Fitting a minibinder to a RimI-like acetylase

How does a small protein hold a surface that is partly greasy and partly acidic? This site on a bacterial RimI-like enzyme, of the ribosomal protein S18 acetylase type, mixes leucine, methionine and phenylalanine with aspartate and glutamate. A binder has to cover the nonpolar groups while leaving the charges access to water or a polar partner.

The target sequence: MHDHVTTGFALRPARLDDIDGIFHVRTSVRENALSLDALAALGITPASIAQMVQDAPCAWVACDGPTVVGFSMVDLDEGALFAAFVLPSHEGRGIGKALVAPAEHALFARHPVAWLETARGSRAEGFYRRLGWGQASDIGGGDIRLEKQRP

The starting binder, 93 residues long: MFALFSPDNPALRLTREEVIELAERAKKLDDDELSFSMRLTYGGRRVRARFTGRIVSRRRVSRNYYRVRVRYRVYIDGEEYVLILRLYVPRER

Predicted starting complex, target first:
Amino acid sequence: MHDHVTTGFALRPARLDDIDGIFHVRTSVRENALSLDALAALGITPASIAQMVQDAPCAWVACDGPTVVGFSMVDLDEGALFAAFVLPSHEGRGIGKALVAPAEHALFARHPVAWLETARGSRAEGFYRRLGWGQASDIGGGDIRLEKQRP
Amino acid sequence: MFALFSPDNPALRLTREEVIELAERAKKLDDDELSFSMRLTYGGRRVRARFTGRIVSRRRVSRNYYRVRVRYRVYIDGEEYVLILRLYVPRER
């Protein structure tokens, strides 16, 4: 992001000090929430996420002062937008869009096509379509794949 | 995504315990298909469902971790549903 102060939050690459805040956001969302022990059963832990953040420039945080209020992550090798979550208290302020912009930039540095998976008919699908993601294909279980072409 | 379950089918909502059970079973998959029965919440009631799970992709995402996608086919009352579980497995050394 070029101007991280215009919307009342700061946007930056994630660092190891942000891991706890990332998990706080992930466990505090109203839609698609998962508890810490469910995340751990899936192998999503401070250790595994810290290693991904250390190994590649694959994650960003939005901060309201010292507080992480949103994050995004990509899988750079696969070309996928991996996560984008914003605390309920901070929704509707453009933070999700701000988090997705650097993620797209990172993906398109490596891939002519980026993709994500989301729930058909969800708020998330609407959000991504407004950001130019489309070309939906059904992947089963009420999930769809959306794609975006490098501009 | 952070192992997102899609709750697009509101009749098929997984509890915390059900997510953990499916994750633990997914960790035991290799190249073989796994079949089992499990009770789950469907449309507000507890039902016995038959699951068939298999790995559909395995990709390295960091030095010590793989991202594994598991597709579960779920049969409830003659209807078939699909769940995609995304989990992270340590690379064995």

Every structure and binding effect here comes from a model's prediction of the interface, and none is measured. Each step edits the binder and is compared with the parent sequence, the best design up to that point.

1. What does R67H do? Binder R67, on strand 3, forms salt bridges with target D75 and E78 and packs against F82. Result: predicted binding is about the same, and the parent sequence stays. Histidine only grazes the two acids, while binder F2 gains contact with target L39. The salt bridges seem dispensable in this setting.

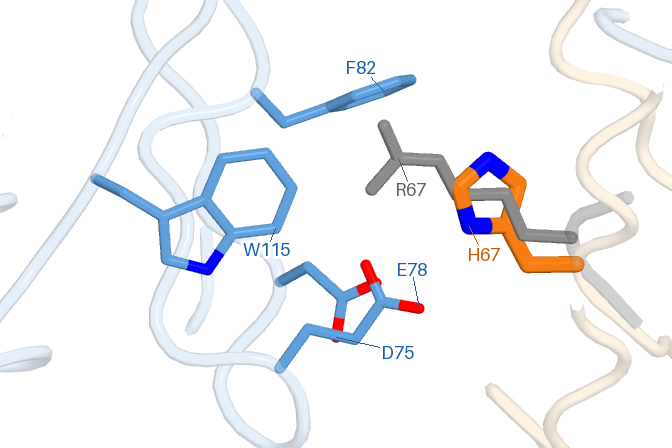
R67H near target D75, E78 and F82, with the old side chain gray, the new one orange and target residues blue. Each close-up shows one of several predicted models, with close polar atoms joined by dashes; some don't hold up in repeat predictions, and the text doesn't count them.

2. How does M1N+K27L fare? Binder M1 touches target L81 and E117 and pairs backbones with F82, while binder K27 hydrogen-bonds to the backbone of target A41. Result: the design is predicted to bind more weakly and is dropped. N1 merely brushes target F85, L27 has no lasting partner, and binder A23 loses target L42. Either lost hydrogen bond could contribute.

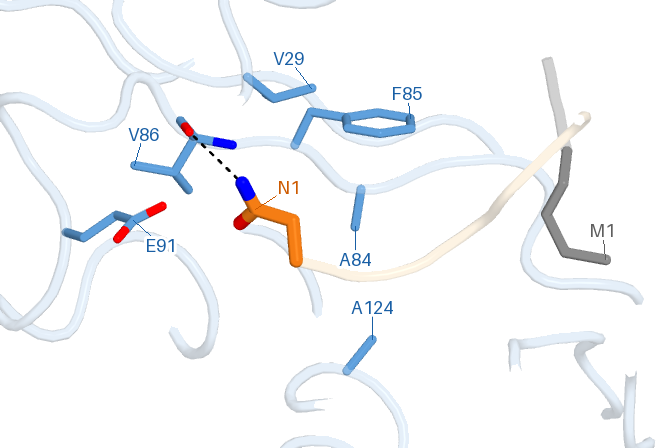
M1N near target A84, F85 and V86, with the old binder overlaid on the new pose.

3. What happens with I20R? Binder I20, on helix 1, rests against D37, A38 and A41 of a target helix. Result: binding is far less likely, by the model, so the edit is discarded. The model cannot place the binder reliably. Arginine could in principle pair with target D37, but a long, charged side chain probably fits poorly against two alanines.

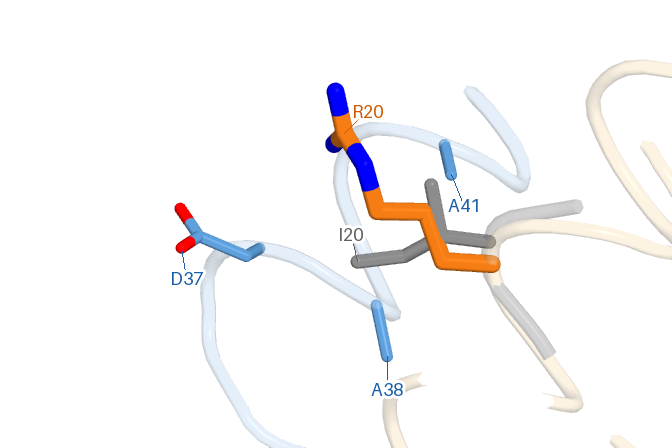
I20R with target D37, A38 and A41.

4. What about A23L+R59Q? Binder A23 sits against target A41 and L42, and binder R59 forms a salt bridge with target E78. Result: the pair is expected to hurt badly and is set aside. No trustworthy arrangement of the complex emerges. Leucine may crowd the helices, and glutamine gives up a charge, but the two effects cannot be separated.

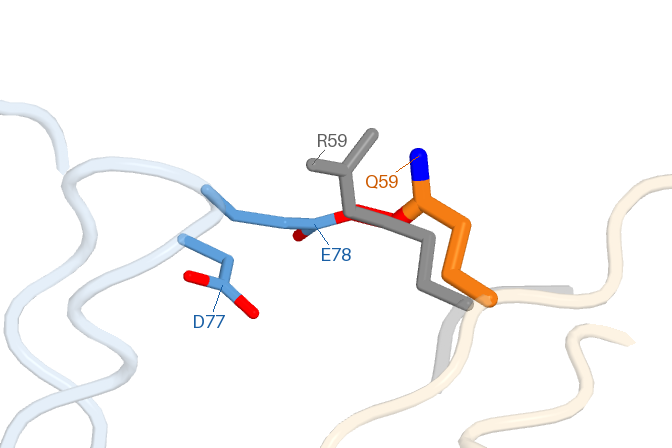
R59Q with target D77 and E78.

5. What does the charge reversal R16D do? Binder R16, on helix 1, forms a salt bridge with target D37. Result: the design is predicted to bind more tightly and becomes the parent sequence. D16 hydrogen-bonds to target S35, and binder P7 meets target N32. The short aspartate may let the helix settle better, although the contacts do not show why this outweighs a salt bridge.

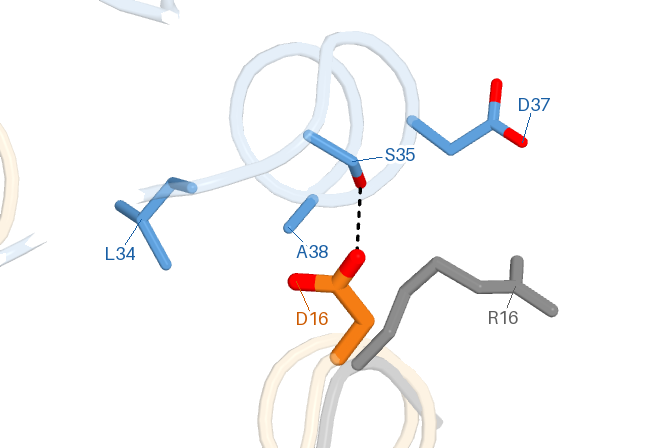
R16D with target L34, S35, D37 and A38.

6. How does A3N+Y88I compare? Binder A3 now only skims target R26. Binder Y88, on strand 4, pairs backbones with target L42 and touches G43, I44, M52 and F82. Result: the pair is expected to help, and both edits join R16D in the parent sequence. I88 keeps the backbone bond and target G43 and I44, while N3 lightly touches target T118 and D143. Binder S62 and R63 add contacts with target D55 and Q51, respectively. Removing the large ring may let that region sit closer, but neither edit is tested alone.

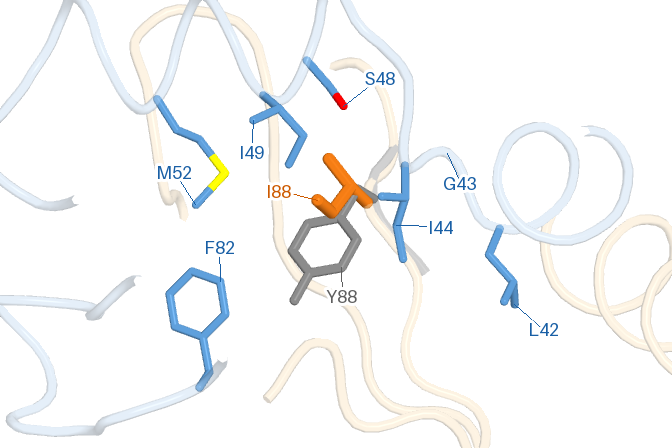
Y88I with target L42, G43, I44, M52 and F82.

7. Does V61I make a difference? Binder V61, on strand 2, leans on target M52. Result: the model sees little change in binding, and valine stays. Isoleucine touches the same methionine, so its extra carbon apparently adds little.

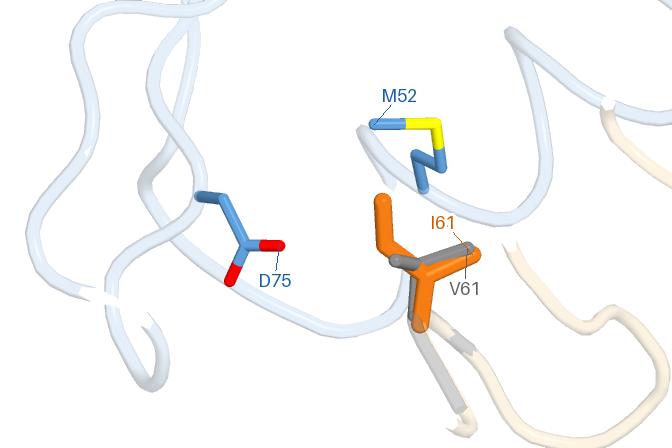
V61I with target M52 and D75.

8. What follows from L4I? Binder L4, in the N-terminal loop, contacts target L34. Result: predicted binding holds level, and the edit is not kept. Isoleucine reaches target L42 as well as L34, but either nonpolar shape seems to serve.

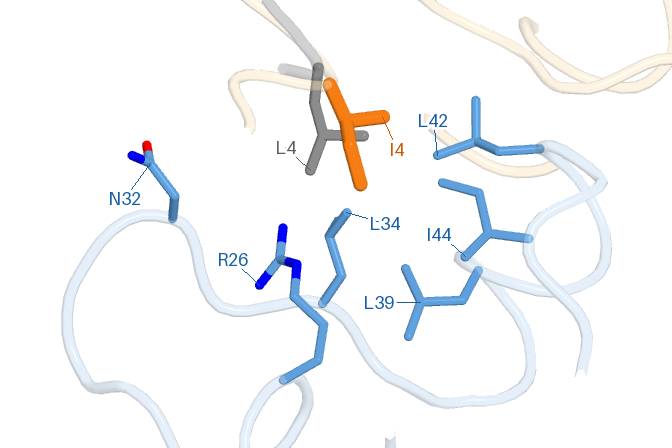
L4I with target L34, L39, L42 and I44.

9. What does R86K change? Binder R86, on strand 4, forms salt bridges with target E117 and D143. Result: the design is about as likely to bind, by the model, and arginine remains. Lysine pairs only with E117, which suggests that the second bridge contributes little.

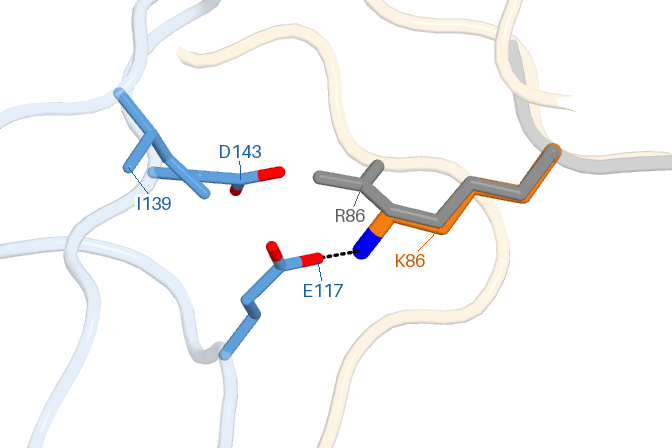
R86K with target E117, I139 and D143.

10. How does N64D fare? Binder N64, in a loop, touches target Q51 and hydrogen-bonds to it through both backbone and side chain. Result: the edit is expected neither to help nor to hurt, and is left out. Aspartate preserves all these contacts, plausibly because it has a similar shape and also accepts hydrogen bonds.

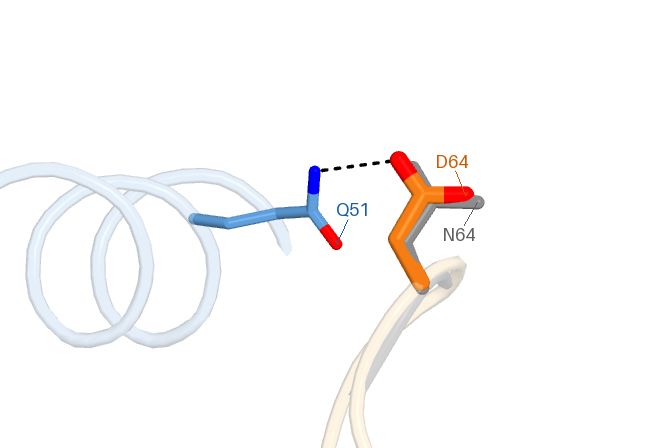
N64D with target Q51.

11. What comes of F2L+K27R? Binder F2 pairs backbones with target F82 and packs against it and A83, while binder K27 bonds to the backbone of target A41. Result: predicted binding barely moves, so the parent sequence stands. L2 trades the old contacts for target L42, and R27 retains the hydrogen bond. Arginine, like lysine, can donate to a carbonyl, which leucine's side chain cannot.

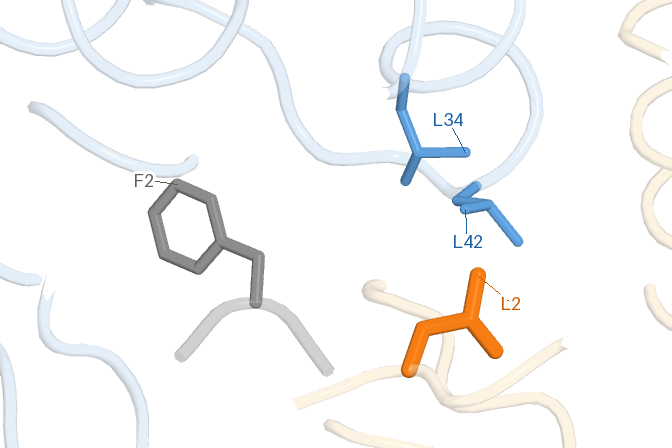
F2L with target L34 and L42, the old binder overlaid on the new pose.

12. What is the effect of A23Q+R67L? Binder A23 lies against target A41 and L42, and binder R67 pairs with target E78 and touches F82. Result: the design is predicted to bind much more weakly and is rejected. Both new residues keep the packing, but the salt bridge disappears. Binder I20, K27 and I88 lose contacts with target D37, A41 and I44, respectively. With step 4, this hints that position 23 has little room, although leucine near the target's acids could also be responsible.

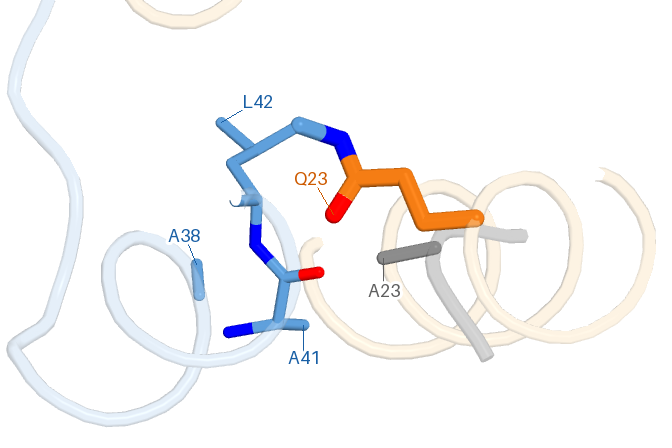
A23Q with target A38, A41 and L42.

13. What does S62H+R63Y do? Binder S62 hydrogen-bonds to target Q51 and touches M52 and D55. Binder R63 hydrogen-bonds to target Q51, Q54 and D55, also forming a salt bridge with D55. Result: binding is less likely, by the model, and neither edit is kept. H62 still bonds to this helix, but Y63 finds no consistent contact, and binder R59, V61 and N64 each lose one. Losing arginine's network is a plausible cause, though histidine's bulk may contribute.

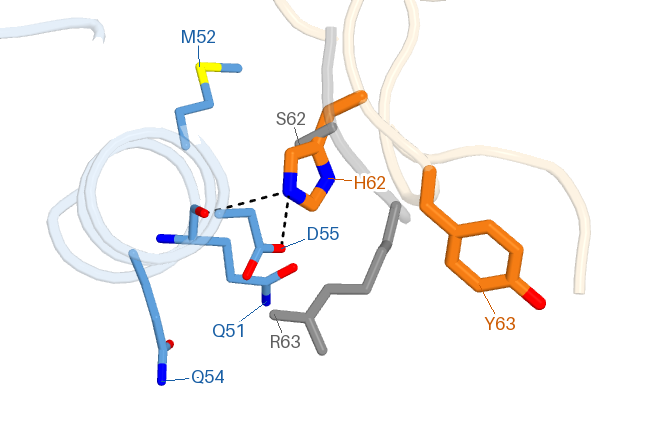
S62H+R63Y with target Q51, M52, Q54 and D55.

14. How does M1F compare? Binder M1 pairs backbones with target F82 and now touches F85. Result: predicted binding is essentially unchanged, and methionine stays. Phenylalanine keeps the backbone bond and packs against target F82, L116 and E117, apparently an even exchange.

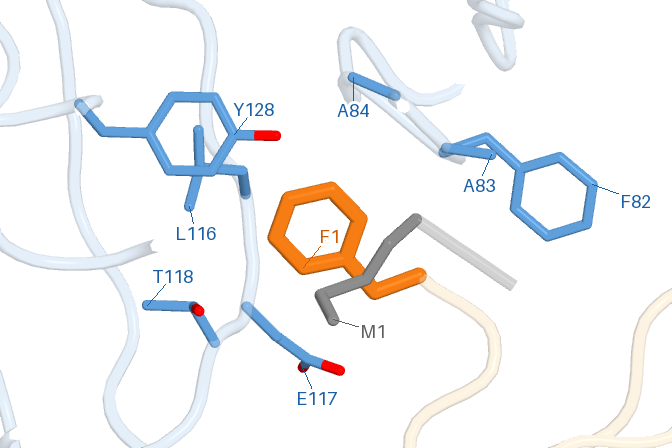
M1F with target F82, L116 and E117.

15. What happens with P7Y? Binder P7, in the N-terminal loop, has no persistent target contact in the current parent sequence. Result: the model finds about the same chance of binding, and proline is retained. Tyrosine just brushes target G141, probably too lightly to matter.

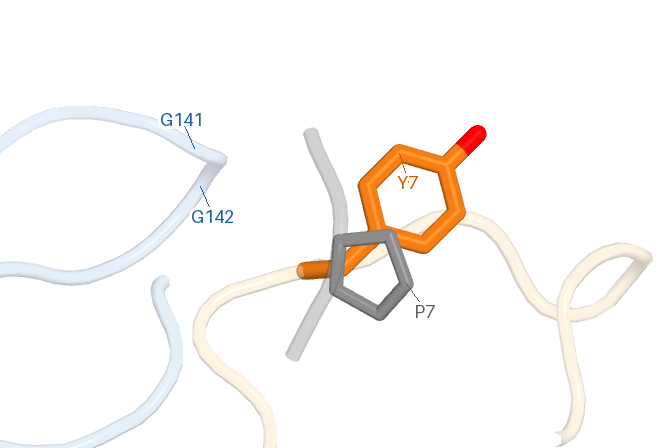
P7Y with target G141 and G142.

The best design overall comes from step 6 and carries A3N+R16D+Y88I. The model is confident in its interface and considers it far more likely to bind than the starting binder.

The final sequence: MFNLFSPDNPALRLTDEEVIELAERAKKLDDDELSFSMRLTYGGRRVRARFTGRIVSRRRVSRNYYRVRVRYRVYIDGEEYVLILRLIVPRER

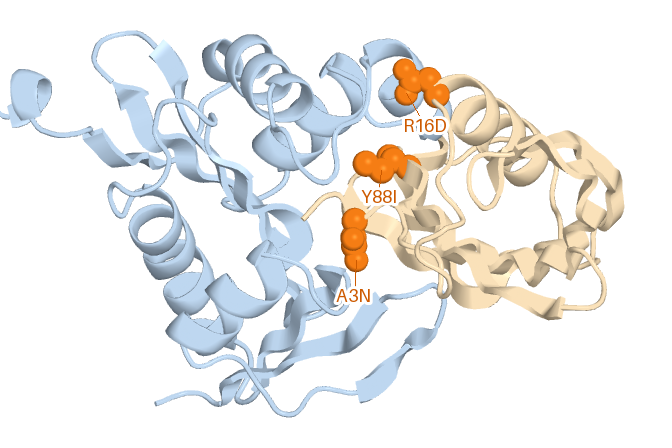
The whole final complex, with the target pale blue, the binder pale orange and side chains that differ from the start as orange spheres.

What does this target want? The predictions favor a close, nonpolar fit against its A38, A41 and L42, supplied by isoleucine at binder position 20 and alanine at 23, with further packing from binder L85 and L87. Beside that patch, they favor aspartate at 16 for target S35 and a hydrogen-bond donor at 27 for the target A41 backbone. Backbone pairing joins binder positions 1 and 2 to target F82, and position 88 to target L42. Isoleucine at 88 is favored in combination with asparagine at 3.

Elsewhere, the preferred design has a polar loop, binder S62, R63 and N64, against target Q51 to D55. Binder arginines 59, 67, 69 and 86 face the target's acids, though individual salt bridges can be expendable. Similar side chains are tolerated at binder positions 1, 4, 61, 64 and 86. The clearest edit to avoid is arginine at 20. On the less certain evidence of paired edits, the predictions also argue against enlarging position 23, putting rings at 62 and 63 together, or combining asparagine at 1 with leucine at 27.